The binder covers a two-part surface on a chalcone isomerase family protein from Comamonadaceae. Strands and loops present a hydrophobic patch rich in phenylalanine and leucine, and a neighbouring helix carries many charged side chains.

Target sequence: MAGEGVLRFLGFEIYRARLWVQPGFDADNYTAQPLALELTYQRNFTAEAIAKRSIEEMRRVGSFTPQQATGWQQALQAALPDVKPGDRLLGLYQPGAGAVFKMGGRVVGEVPDAEFSRLFFGIWLSPQTSEPGLRQALIAMTRPAGQP

Starting nanobody (VHH): QVQLQESGGGLVQAGGSLRLSCAASGRAKDIFLAGWFRKAPGKEREFVAAILLDVGATYYADSVKGRFAFSRDNAKNTVYLQMNSLKPEDTAVYYCVAALFYVSSIREPGEYDYWGQGTQVTVSS

Backbone model:
């Protein structure tokens, strides 16, 4: 495990996040290596709401067309479940592959688009994330040797 | 789909009070964040107040802090804005708003997916 943190909104917990990576993971080049991100939700959200917010956050990570945004939002909404407190949603990233989602050890959906996947996991791992404190907590055990 | 219906607007003298209500229907139980915005002629939509419905925490624009009180009745899917010590500059159409998810900024109108039709509040001097 490379680290864990909590996303808060106005002081209230939204989810707990955990990052798993292979040895030698380079957080400055996170798109080049496989990873798994687990979110344990603390609130009820619909798949629709999660997908919409995810597309909005992806715009911080990179540029994409309105057509990509619409298609990716619909695909992500179809791939995700509604969540309730305690639900654990695992996202799997492989370089050059789409995003795969699991709950309870079972695949619950996927978005078979490598560009989507790179931007989607950038929500948490890109330096452009809206939540830099959460990013630092997720990568805390991967800090480069010889740097503070 | 969420539908929001405001009520309680009207004409009041400066220093007076009004209470706005906003009843939610449809997917009302999915609302995470509710709020009020207002629009005066010639001005952009202005944040007034927000509430996190599950915990009841409230947030206010500085211009209304101490004069307005936001509350909720989750059983009725209704929120209320008590407006006291009203001033002519409070004159506006007041919109109830809702979002089904956390947002980047509670003060930005674009963060809210659902808007009521608005209720007119007019404060005479």
């Amino acid at each position: 495990m490379a680290g864990e943190g909590v996303l808060r909104f106005l002081g209230f917990e939204i989810y707990r996040a955990r990052l798993w990576v292979q040895p030698g993971f380079d957080a400055d080049n996170y798109t080049a290596q496989p990873l798994a991100l687990e979110l344990t939700y603390q609130r009820n959200f619909t798949a629709e709401a999660i997908a919409k917010r995810s597309i909005e956050e992806m715009r911080r990570v990179g540029s994409f067309t309105p057509q990509q945004a619409t298609g990716w939002q619909q695909a992500l909404q179809a791939a995700l479940p509604d969540v309730k407190p305690g639900d654990r949603l695992l996202g799997l990233y492989q370089p050059g592959a789409g995003a795969v989602f699991k709950m309870g050890g079972r695949v619950v959906g996927e978005v078979p688009d490598a560009e989507f996947s790179r931007l989607f996991f950038g929500i948490w791992l890109s330096p452009q994330t809206s939540e830099p404190g959460l990013r630092q907590a997720l990568i805390a055990m991967t800090r480069p040797a010889g740097q503070p | 789909q969420v539908q929001l219906q405001e009520s309680g607007g009207g004409l009041v003298q400066a220093g007076g009070s009004l209470r706005l209500s906003c009843a939610a229907s449809g997917r009302a139980k999915d609302i995470f964040l509710a709020g009020w915005f207002r629009k005066a002629p010639g001005k952009e939509r202005e944040f007034v107040a927000a509430i996190l419905l599950d915990v009841g925490a409230t947030y206010y624009a500085d211009s209304v802090k101490g004069r307005f009180a936001f509350s909720r009745d989750n059983a009725k899917n209704t929120v209320y804005l008590q407006m006291n010590s009203l001033k002519p500059e409070d004159t506006a159409v007041y919109y109830c708003v809702a979002a089904l998810f956390y947002v980047s900024s509670i003060r930005e109108p674009g963060e809210y997916d659902y808007w009521g039709q608005g209720t007119q509040v007019t404060v005479s001097s």

Numbering is sequential along each chain, without an antibody scheme. All structures are predictions, and the binding outcomes are computed from their interfaces rather than measured.

Initially, binder F32, Y102, V103, I106 and several CDR2 residues cover the hydrophobic patch, while binder F101 lies where it meets the helix. Binder R27, D54, E111 and D113 form salt bridges with target E48, R43, R53 and K52, respectively. Each mutant is built on and compared with the reference, the best design so far.

## Mutant 1: Y102P + D113P

Against the reference, Y102P + D113P is predicted to be about equivalent. In CDR3, P102 loses packing against target L7 and R53 but keeps F9, I14 and F45, and its backbone hydrogen-bonds to R53. P113 trades the salt bridge with target K52 for packing. New contacts, including a salt bridge from binder E111 to target R60, may compensate. The starting design remains the reference.

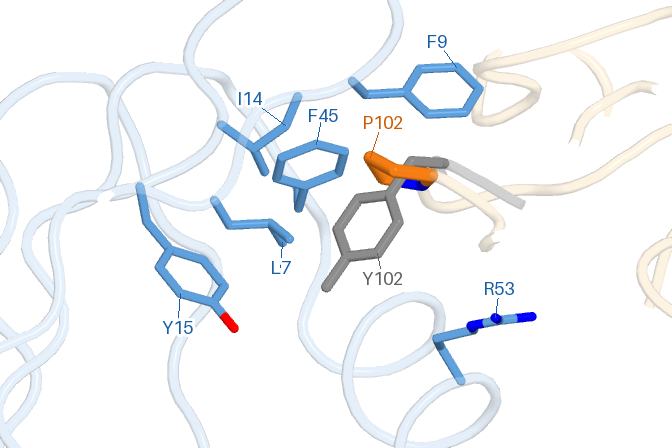
Y102P is shown near target L7, F9, I14, F45 and R53, with the old side chain gray, the new one orange and target residues blue. These views use one predicted model apiece and draw its polar contacts as dashes; only those that persist from model to model count as bonds in the text.

## Mutant 2: I106V

Predicted binding under I106V is impaired. In CDR3, I106 rests against target F9 and L10, and the shorter valine may fill that space less well. The mutant cannot be placed reliably on the target, so its contacts are unknown.

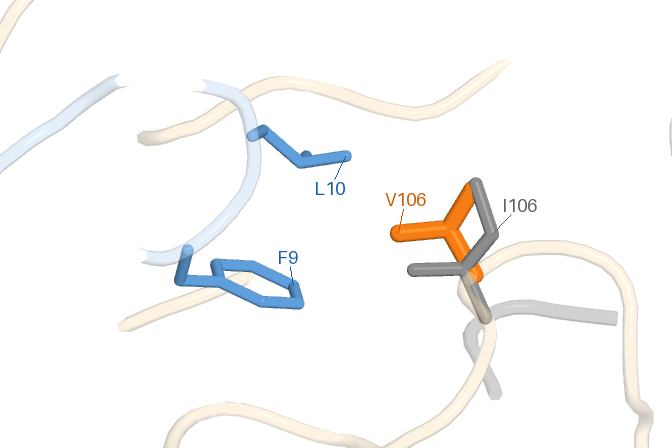
I106V is shown beside target F9 and L10.

## Mutant 3: F32L + F101Y

The F32L + F101Y mutant, modelled with the target, appears to be a far weaker binder. In the reference, F32 of CDR1 contacts target F9, I14, R43 and F45, while F101 of CDR3 meets target F45, A49, I50 and R53. No dependable binding orientation emerges, leaving each replacement's share unresolved.

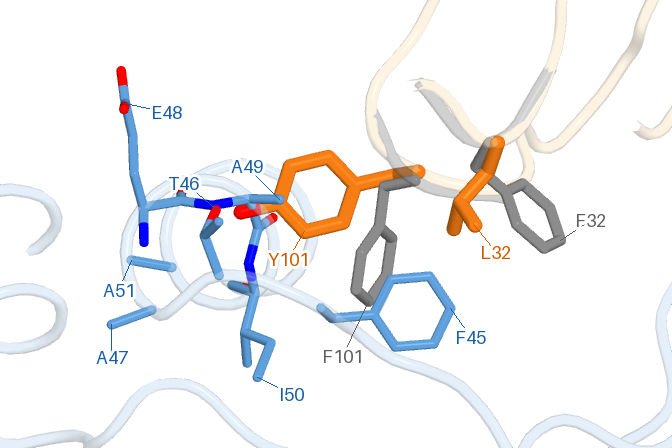
F32L + F101Y is overlaid on the reference pose near target F45, A49 and I50.

## Mutant 4: S104H

Compared with the reference, S104H is predicted to be better. The CDR3 serine hydrogen-bonds to target R53, whereas histidine lies against R53 and hydrogen-bonds to target E57. A larger side chain that remains polar plausibly suits this charged helix. The mutant becomes the reference.

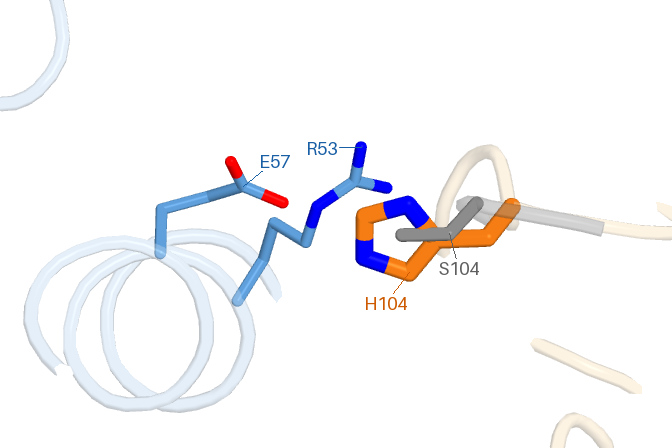
S104H is shown with target R53 and E57.

## Mutant 5: F101G + D113W

Computed binding under F101G + D113W is improved. G101 gives up the phenylalanine's packing and only grazes target F45 and A49. W113 exchanges the salt bridge with target K52 for packing across E48, A49 and K52. The broad indole may outweigh the lost contacts, although neither replacement is tested alone. Both are carried forward.

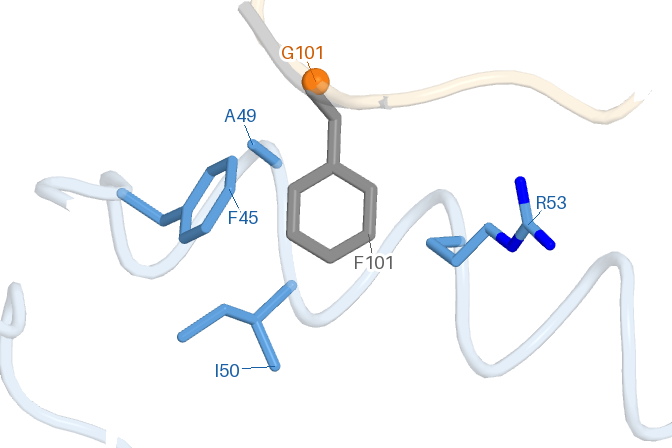
F101G is shown with target F45, A49, I50 and R53.

## Mutant 6: G101I

In the modelled complex, G101I appears to bind more strongly. Where glycine makes scant contact, isoleucine reaches target F45, A49, I50 and R53, probably refilling a largely hydrophobic space. Binder W113 also loses contact with target E48 and gains a hydrogen bond to E56. This mutant is the new reference.

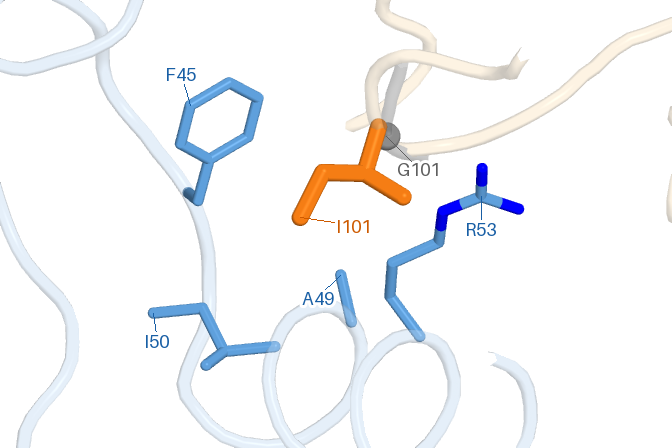
G101I is shown among target F45, A49, I50 and R53.

## Mutant 7: R27Y + D54H

Relative to the reference, R27Y + D54H is predicted to be worse. In CDR1, Y27 loses the salt bridge to target E48 and finds no stable partner. In CDR2, H54 replaces the salt bridge to target R43 with packing. Losing either charge pair, or both, could explain the decline.

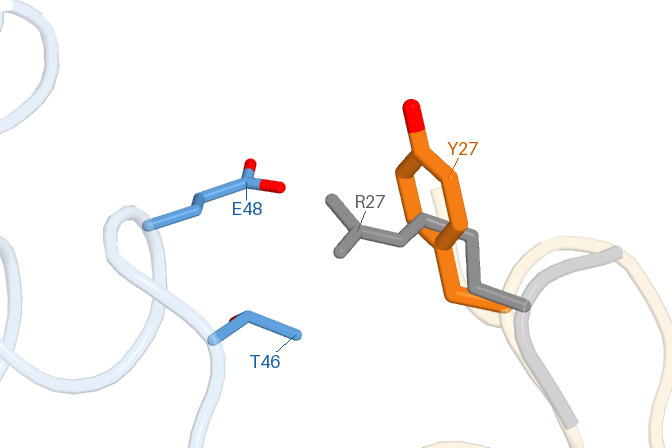
R27Y is shown near target T46 and E48.

## Mutant 8: F32L

Predicted binding is impaired by F32L. Phenylalanine touches target F9 and F45 in the reference, but leucine reaches only F9, and binder L52 loses target L10. The aromatic ring seems better able to span the two target phenylalanines. The larger loss in mutant 3 suggests an added cost from F101Y, though the reference differs.

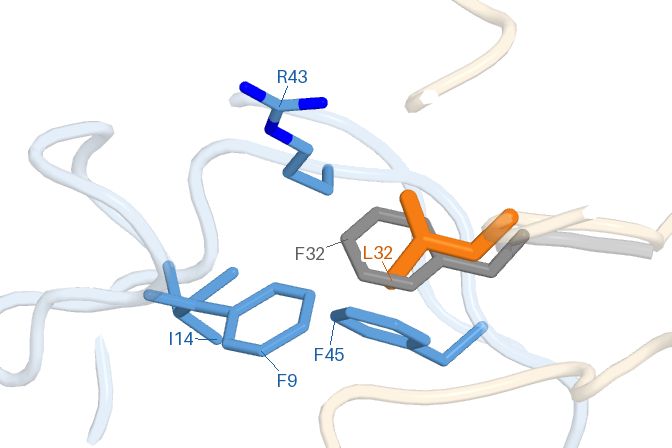
F32L is shown with target F9, I14, R43 and F45.

## Mutant 9: V103P + W113D

Modelled with the target, V103P + W113D seems a weaker binder. In CDR3, P103 retains valine's contact with target F9. D113 restores the salt bridge to target K52 but forfeits tryptophan's packing and its hydrogen bond to target E56. Binder L52 again loses target L10. Tryptophan's removal is a plausible cause, as is proline's constraint on the loop.

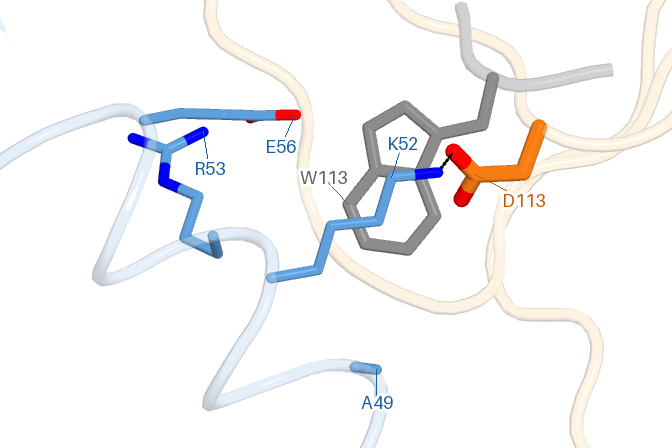
W113D is shown beside target A49, K52, R53 and E56.

## Mutant 10: I101P + W113D

Against the reference, I101P + W113D is predicted to be far worse. It removes two side chains that lie against the target helix around A49, and no reliable complex results. Since mutant 9 shares W113D and suffers less, proline may be more disruptive at binder position 101 than at 103.

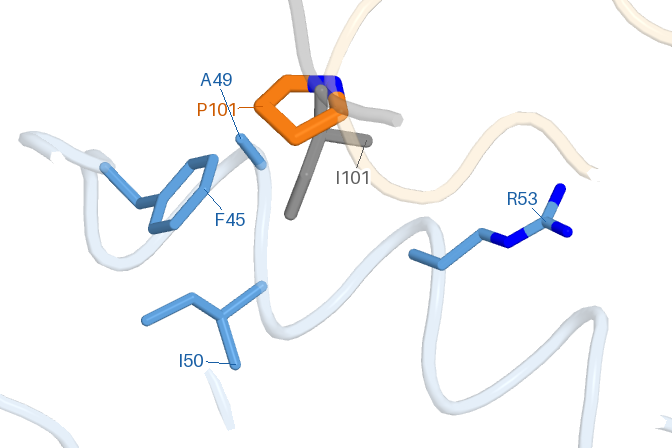
I101P is shown with target F45, A49, I50 and R53.

## Mutant 11: Y59V

Computed binding under Y59V is roughly preserved. Valine keeps this CDR2 position against target L10, suggesting that the ring is dispensable. Binder W113 gains packing with target R53, while binder H104 loses its hydrogen bonds to target R53 and E57, so those bonds may not be essential. The reference is unchanged.

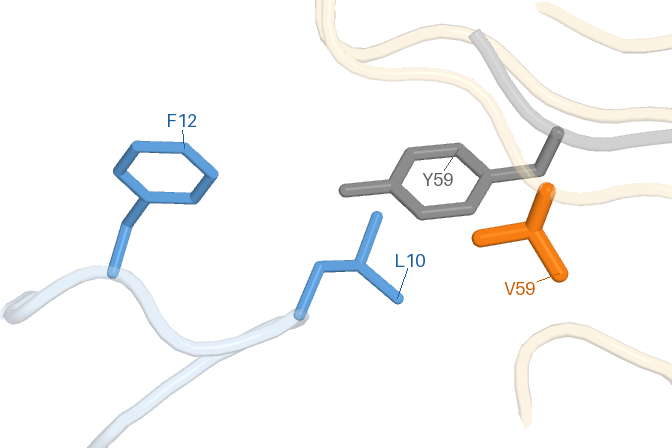
Y59V is shown near target L10 and F12.

## Mutant 12: F32H

The modelled F32H mutant appears to bind more weakly. Histidine keeps target F45 but loses F9, although binder W113 gains contact with target R53. Together with F32L, this suggests that the position needs a ring both large and nonpolar.

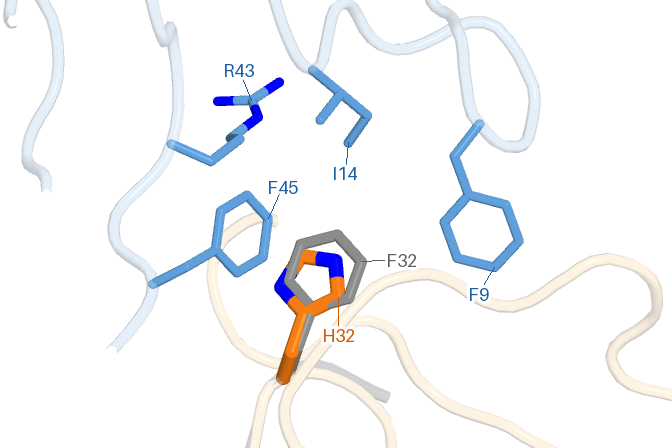
F32H is shown among target F9, I14, R43 and F45.

## Mutant 13: Y59Q + H104I

Compared with the reference, Y59Q + H104I is predicted to be worse. Q59 still touches target L10, and binder F32 gains target I14. I104 lies against target R53, E57 and S130 without histidine's hydrogen bonds to them. Either mismatch could matter: nonpolar isoleucine among polar groups, or polar glutamine against leucine.

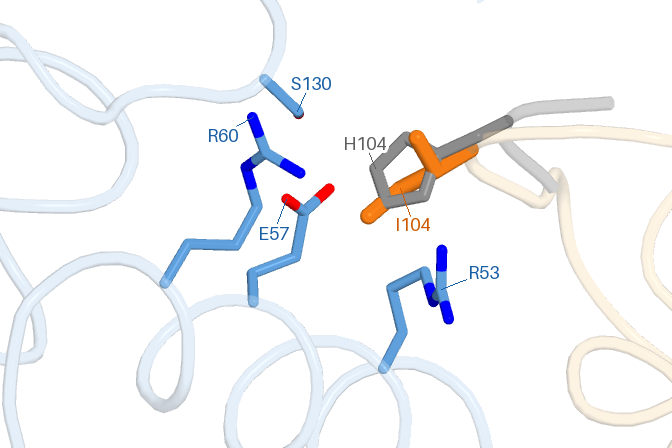
H104I is shown with target R53, E57, R60 and S130.

## Mutant 14: L33Y + Y102F

Predicted binding under L33Y + Y102F is severely impaired. In CDR1, Y33 presses against target F9, which leucine only brushes. F102 keeps tyrosine's contacts except packing with target R53. Binder H104 loses hydrogen bonds to target R53 and E57, while binder F32 gains target I14 and binder Y59 hydrogen-bonds to the target L10 backbone. These changes do not explain so large a decline, since mutant 11 tolerates losing the same bonds.

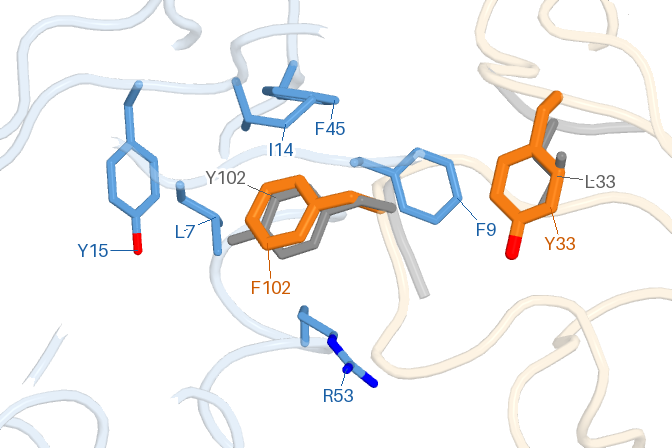
L33Y + Y102F is shown near target L7, F9, I14, F45 and R53.

## Mutant 15: V55P + V103I

Modelled in complex, V55P + V103I seems a stronger binder. Like the valines they replace, P55 in CDR2 contacts target F12 and I103 contacts target F9. Binder F32 and W113 gain packing with target I14 and R53, respectively, binder D54 gains a backbone hydrogen bond to target R43, and binder Y102 loses packing with target R53. Proline may stiffen CDR2 and isoleucine may fill more space, but their effects are not separated. Both are kept.

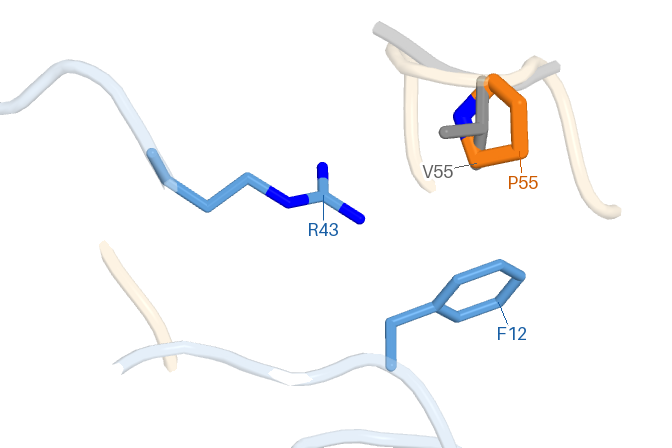
V55P is shown beside target F12 and R43.

## Overall design and target preferences

Mutant 15 is the best design. It carries V55P + F101I + V103I + S104H + D113W relative to the start and is predicted to bind far better, with a confidently modelled interface.

Final sequence: QVQLQESGGGLVQAGGSLRLSCAASGRAKDIFLAGWFRKAPGKEREFVAAILLDPGATYYADSVKGRFAFSRDNAKNTVYLQMNSLKPEDTAVYYCVAALIYIHSIREPGEYWYWGQGTQVTVSS

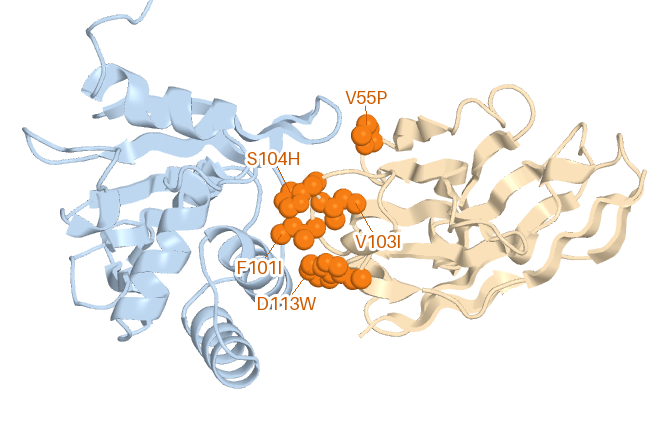
The final complex shows the target in pale blue and the binder in pale orange, with side chains that differ from the start as orange spheres.

The predictions favor close nonpolar coverage of target F9 and F45, with phenylalanine at binder position 32 and isoleucine at 101 and 106. Along the charged helix, they favor histidine at binder position 104 and, on evidence from paired replacements only, tryptophan at 113. Binder P55 and I103 are favored together, while position 59 accepts tyrosine or valine against target L10.

The predictions disfavor leucine or histidine at binder position 32, valine at 106, and glycine in place of isoleucine at 101. They also argue against R27Y + D54H, which removes salt bridges, and against V103P + W113D and Y59Q + H104I. The combinations most strongly disfavored are F32L + F101Y, I101P + W113D and L33Y + Y102F, each of which alters CDR3 where the hydrophobic patch meets the helix.